# Backbone pairing and side-chain packing on a Rieske domain

An exposed protein strand poses two chemical problems at once. Its backbone needs hydrogen-bond partners in the right geometry, while its side chains, here a mixture of nonpolar and charged groups, need neighbours of suitable shape and polarity. The target in this case is a Rieske domain-containing protein from Flavobacteriales, and the binder is a nanobody.

Target sequence: MLLLRISDTEIRAFSNVCPHAGANDQWSHSNSKFTCGNHNRSFNDDCSGSGLKLICYTTMIEGNTLTVNR

Starting nanobody: QVQLQESGGGLVQAGGSLRLSCAASGGTLSDYNMAWFRQAPGKAREFAAGIFWDGTFTDYEDSVKGRFTISRDNAKNTMYLQMNSLKPEDTAVYYCAAVGKNNFINVGPVGGYDYWGKGTQVTVSS

A model of the two together, with the target as the first chain:
């Protein structure tokens, strides 16, 4: 699972399974995109765009507890 | 570079409790996201619990959720795993792991973490 801290009150959660080829351990992040190093495919970190996208999970923060709905 | 040392492992009967500690040296734990992994005999090393560098968020593998509690005490430079209601399936070598704080974490894969302890054995007898 990829977790991206946006602010003190927002964390985004994603599947770490690359939508292209299924690698889960070669991720980097820059310029609001996750890049899988297996084939250098990039995906928006806001689940926008067309074509292949990250699987995004909803999150809830209650006090200091993160809940991720997969 | 941070160095990690686990302690508190041992033999416990099913239904019992155990508290693991991960002491850090050569670095400050508040600069790291931390996790506990476990490796049962003949299996891959698997994520059990994780905690953010500021201690504000935790995550758990489903099979331990509600039974295990990860915590940190940055003043003591130590992370903890409180394990309650232990089952024989919890028998494993437990590792603490760390990765520098950044804008994302890859939770689950061992490759998401750069620093590792040597592990501590937990054995749960029926």

Numbering runs sequentially along each chain and follows no antibody convention. All structures and outcomes here are computed, with each design judged at its predicted interface, and none is measured.

In the starting design, the nanobody's CDR3 loop pairs with the target's N-terminal strand: binder Asn103, Ile105 and Val107 make backbone hydrogen bonds to target Arg5, Leu3 and Met1, respectively. In CDR2, binder Phe52 and Phe57 rest on target Ile11 and its neighbours, and Asp54 forms a salt bridge with target Arg5. Each candidate is made from, and compared with, the current lead, initially this design. Mutations always refer to the binder.

## The CDR3 strand and its surroundings

Predicted binding, given F104W and I105P, drops sharply. In the lead, Phe104 sits among target Leu2, Leu4, Trp27, Ser28, His29 and Phe34, and the candidate finds no reliable pose. Tryptophan may crowd this pocket, while proline lacks the amide hydrogen needed for full pairing with target Leu3.

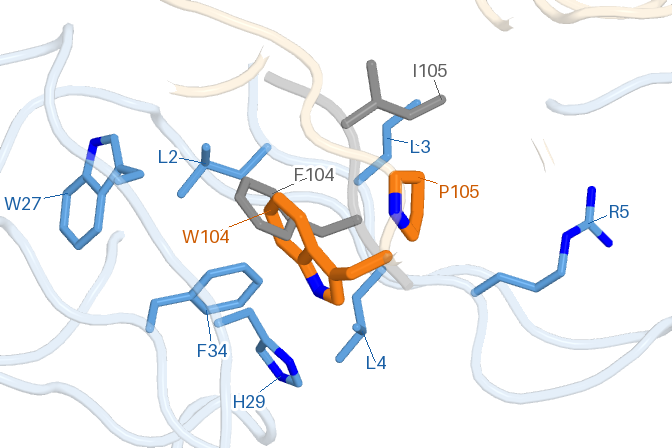
F104W and I105P near target Leu3, Trp27 and Phe34, with old side chains gray, new ones orange and target residues blue. Throughout, dashed lines are the polar contacts of just the one model drawn; the text follows the consensus of the predictions, so the two can differ.

For F52W, T56W and F104N together, the predicted direction is steeply downward. No dependable pose emerges. Asparagine probably fills the Phe104 pocket poorly, but the candidate also adds bulk where Phe52 meets target Leu3 and Ile11 and where Thr56 grazes target Asn64.

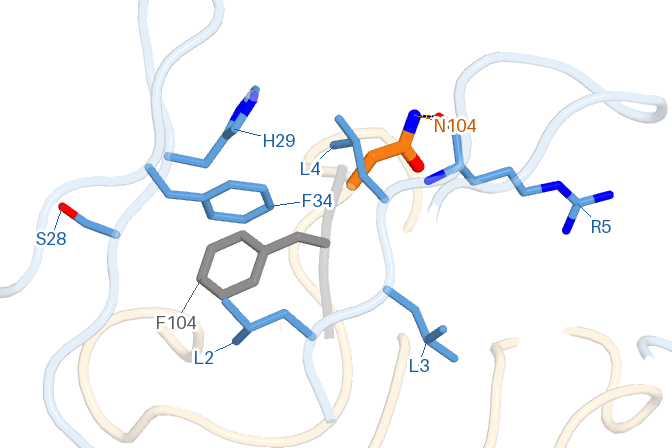
F104N among target Leu2, Leu4, His29 and Phe34.

The candidate with I105K, N106F and V107I is predicted to be strongly affinity-reducing. Its placement is uncertain. Phenylalanine cannot reproduce the side-chain hydrogen bonding of Asn106, which engages target Asn16 and the Asn24 backbone, and lysine brings charge close to target Leu3. Either could contribute.

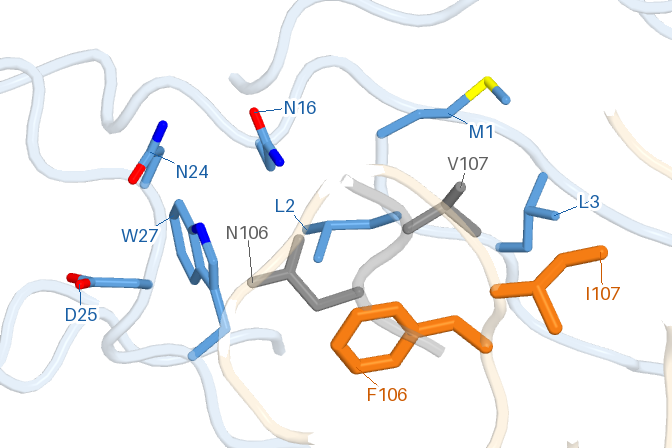
N106F and V107I near target Met1, Asn16 and Asn24, with the variant laid onto the earlier design's pose.

With I105G and V107T, modelled binding falls a long way, and the pose is unresolved. Both positions could still pair through their backbones, but glycine may loosen the strand, and threonine puts a hydroxyl where Val107 lies against target Leu3.

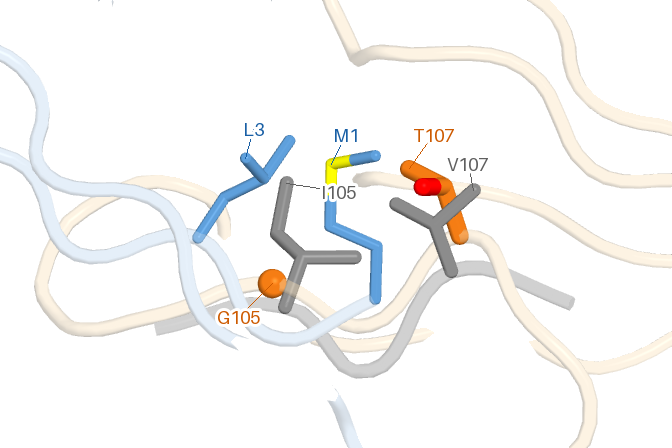
I105G and V107T beside target Met1 and Leu3.

The trend for D59R with F104W is a large predicted loss, again without a trustworthy pose. Asp59 only brushes target Met1 and Arg70, though an arginine could repel the latter. Tryptophan at 104 now appears in two such losses, which suggests a poor fit without isolating it.

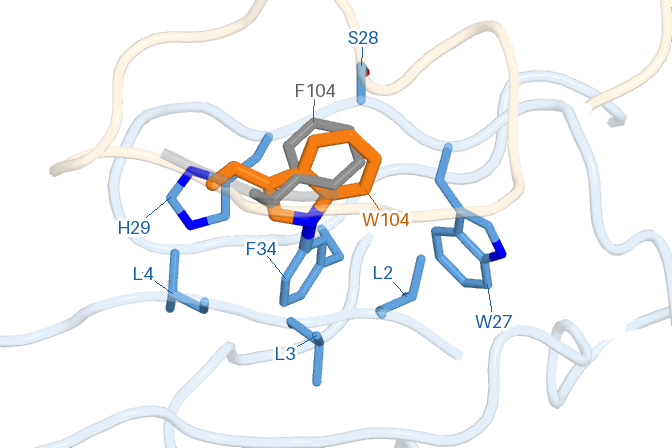
F104W in the pocket around target Leu4, Trp27 and Phe34.

T58S with F104Y classes as roughly affinity-neutral in the prediction. Tyr104 keeps much of the pocket, exchanging packing on target Leu2 and Trp27 for a hydrogen bond to the Trp27 backbone. Ser58 pairs with the backbone of target Asn64 and Leu66, whereas Thr58 merely skims Leu66. Gains and losses may cancel, and the lead is unchanged.

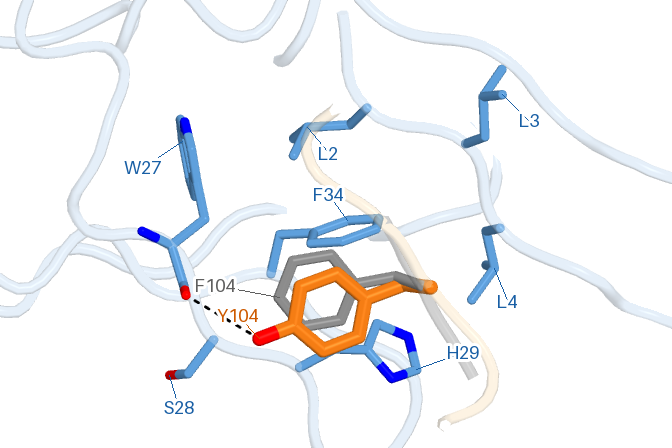
F104Y among target Leu2, Trp27, His29 and Phe34.

## The surface around target Leu3 and Ile11

Given F52Y and V99I, computed binding rises. Phe52 lies on target Leu3 and Ile11, yet Tyr52 holds no steady contact, and neither residue at 99 does. Instead, binder Trp53 takes up Leu3 and Ile11, so the benefit may come indirectly from a rearranged CDR2. This candidate becomes the current lead, in which Asp54 has lost its salt bridge and Asp59 has one with target Arg70.

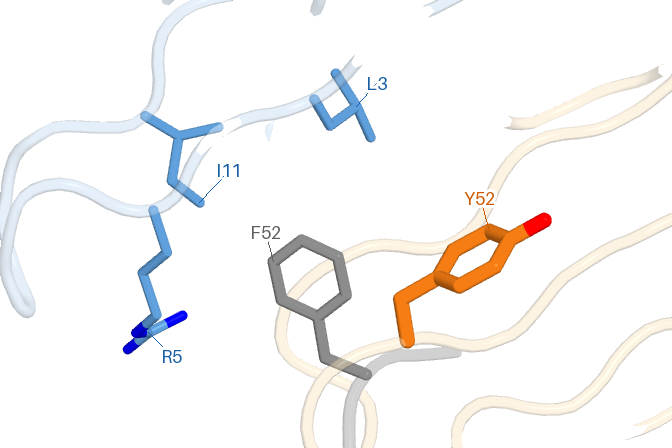
F52Y near target Leu3, Arg5 and Ile11.

D59N, N103L and I105L send predicted binding far downward. The model cannot place this candidate with confidence. It neutralizes the partner of target Arg70 and alters two residues paired with target Arg5 and Leu3. Leucine favors a strand less than isoleucine does, but the effects cannot be separated.

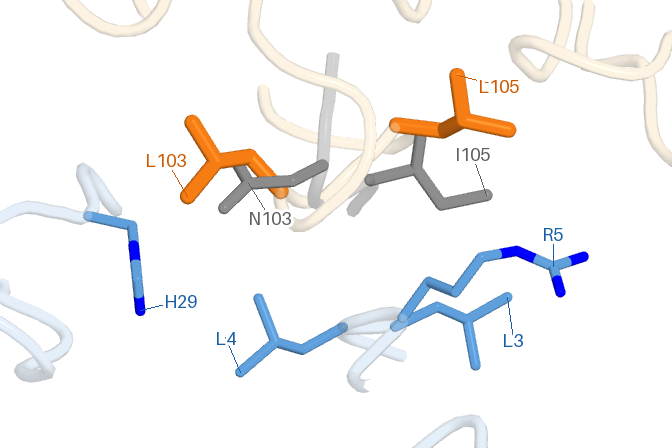
N103L and I105L beside target Leu3, Arg5 and His29.

The pair W53V and I105R is computed to be markedly affinity-reducing, with no settled pose. Valine is probably too small to span target Leu3, Arg5 and Ile11 as Trp53 does, and arginine replaces a nonpolar contact on Leu3 with a charged group.

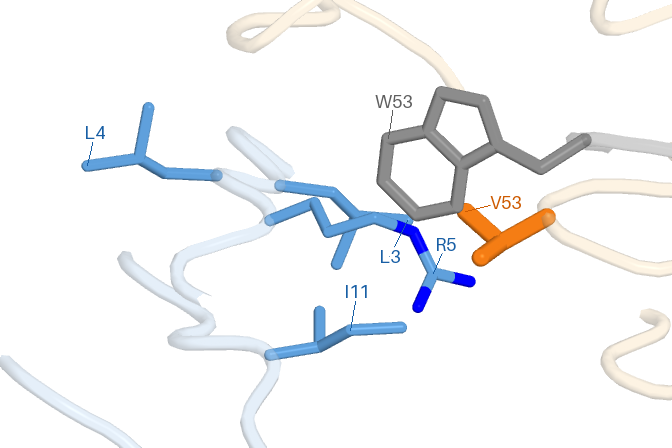
W53V near target Leu3, Arg5 and Ile11.

Binding is predicted to rise with D54F, G55V and D114A. Where Asp54 has no lasting contact, Phe54 reaches target Asp8, Ile11 and Ile61. Gly55 hardly meets target Asn64, but Val55 packs against it and against Ile11, Ile61 and Leu66. Binder Thr56 gains backbone pairing with Asn64, Tyr52 reaches target Leu3, and Trp53 extends to target Leu4, although Val107 loses its packing on target Met1.

Covering this largely nonpolar patch is the likeliest explanation. Position 114 contacts the target in neither form, but an indirect effect remains possible. All three mutations carry forward into the new lead.

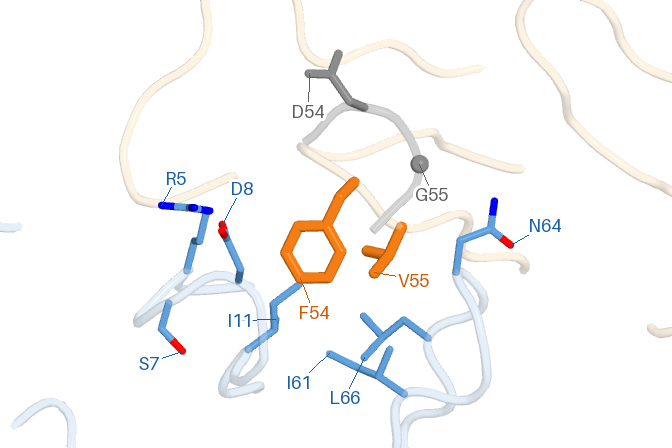
D54F and G55V by target Ile11, Ile61 and Leu66, with the old binder laid onto the new pose.

## CDR2 and the target's C-terminal segment

For Y52F with T56P, the modelled direction is downward. Thr56 hydrogen-bonds to the backbone of target Asn64 and Leu66, whereas Pro56, with no amide hydrogen or hydroxyl, only grazes Asn64. Phe52 retains little of Tyr52's contact with target Leu3. Binder Phe54 and Val55 also leave target Ile61, suggesting that the loop shifts as a whole.

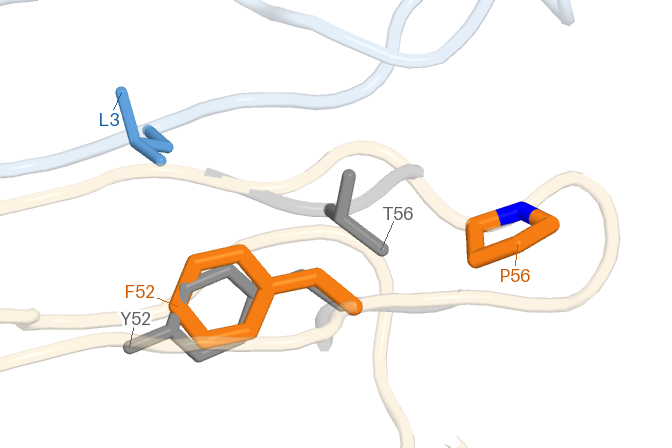
Y52F and T56P with target Leu3, the old binder laid onto the new pose.

F57S, N103K and I105W make a candidate of much lower predicted affinity. Ser57 hydrogen-bonds to the backbone of target Leu66 but gives up Phe57's contacts with Met1 and Val68. Lys103 loses Asn103's hydrogen bonds to target Arg5 and His29, and binder Trp53 lets go of Leu3, Leu4 and Ile11. Trp105 preserves both pairing and packing with target Leu3, so the other two mutations look the likelier causes.

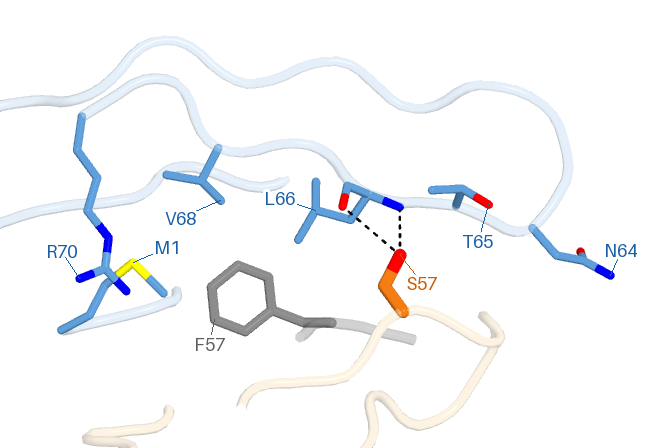
F57S near target Met1, Leu66 and Val68.

Given F54Y and T56N, expected binding drops. Tyr54 gains a hydrogen bond to target Arg5 but leaves Ile11 and Ile61. Asn56 keeps backbone pairing with target Asn64 and loses it with Leu66, while binder Val55 also slips off Ile61. The new polar contact apparently does not repay these losses.

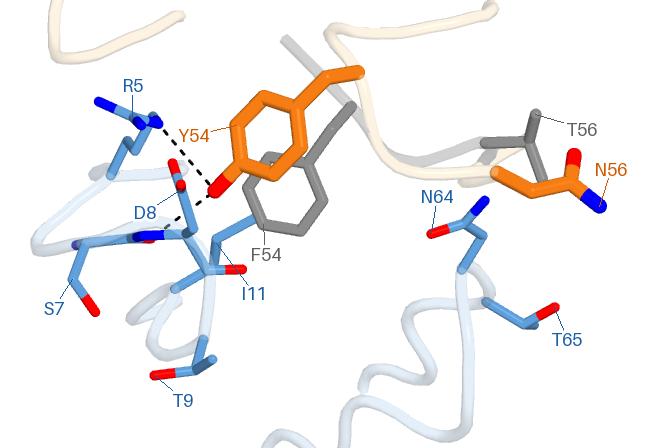
F54Y and T56N near target Arg5, Asp8, Ile11 and Asn64.

V55I with F57W points downward in the prediction. Trp57 touches the same target residues as Phe57, namely Met1, Leu66 and Val68, while Ile55 misses target Ile61 despite its greater size. Binder Thr56 also loses a hydrogen bond to the Asn64 backbone. The added bulk may disturb a close fit.

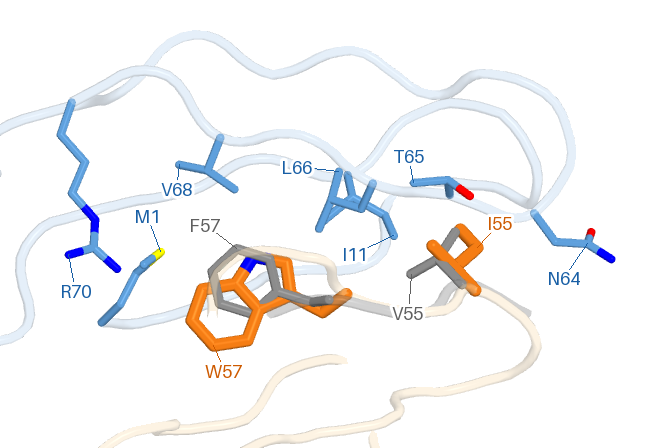
V55I and F57W near target Ile11, Leu66 and Val68.

The prediction classes W53I with F57M as strongly affinity-reducing. Ile53 keeps none of Trp53's steady contacts with target Leu3, Leu4, Arg5 and Ile11. Met57 moves to target Leu3, abandoning Met1, Leu66 and Val68, and binder Phe54 and Val55 lose target Ile61. The two broad rings plausibly help to seat the whole loop.

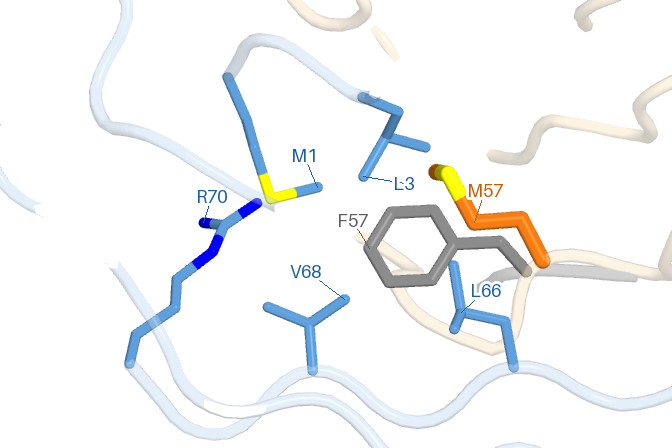
F57M near target Leu3, Leu66 and Val68.

Computed binding declines with Y52W, D59N and F104Y. Trp52 still rests on target Leu3, and Asn59 loses only a glancing contact with target Arg70. Tyr104 again trades packing on target Leu2 and Trp27 for a hydrogen bond to the Trp27 backbone. Since that trade also occurs in the earlier neutral candidate, the contacts do not clearly explain the decline.

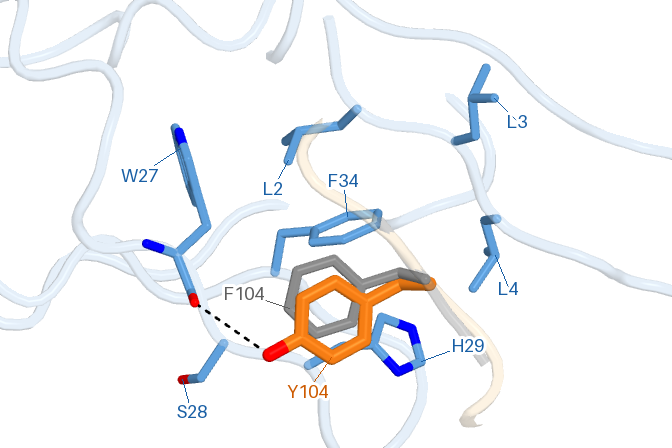
F104Y beside target Leu2, Trp27, His29 and Phe34.

## The complete interface

The best design overall carries F52Y, D54F, G55V, V99I and D114A. Its interface is modelled with confidence, and its predicted binding is far better than that of the starting nanobody.

Final sequence: QVQLQESGGGLVQAGGSLRLSCAASGGTLSDYNMAWFRQAPGKAREFAAGIYWFVTFTDYEDSVKGRFTISRDNAKNTMYLQMNSLKPEDTAVYYCAAIGKNNFINVGPVGGYAYWGKGTQVTVSS

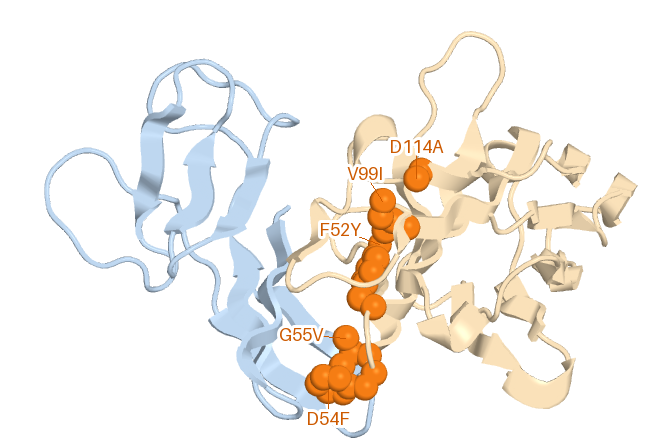
The final complex, with the target pale blue, the binder pale orange and side chains that differ from the start as orange spheres.

The predictions favor a binder that pairs with two target strands and covers the nonpolar surface between them. In CDR3, they favor Asn103, Ile105 and Val107 along target Arg5, Leu3 and Met1, with the amides of Asn103 and Asn106 serving target His29 and Asn16. The pocket at binder position 104 suits phenylalanine and can accommodate tyrosine.

In CDR2, they favor Tyr52 and a broad Trp53 over target Leu3, Phe54 and a compact Val55 on target Ile11 and Ile61, Thr56 paired with target Asn64 and Leu66, and Phe57 across target Met1, Leu66 and Val68.

Because mutations always arrive in combination, the cautions are inferences. The predictions argue against proline at the paired positions 56 and 105, charge within the CDR3 strand, tryptophan or asparagine at 104, loss of the rings at 53 and 57, and extra bulk or polar groups that draw CDR2 away from target Ile61.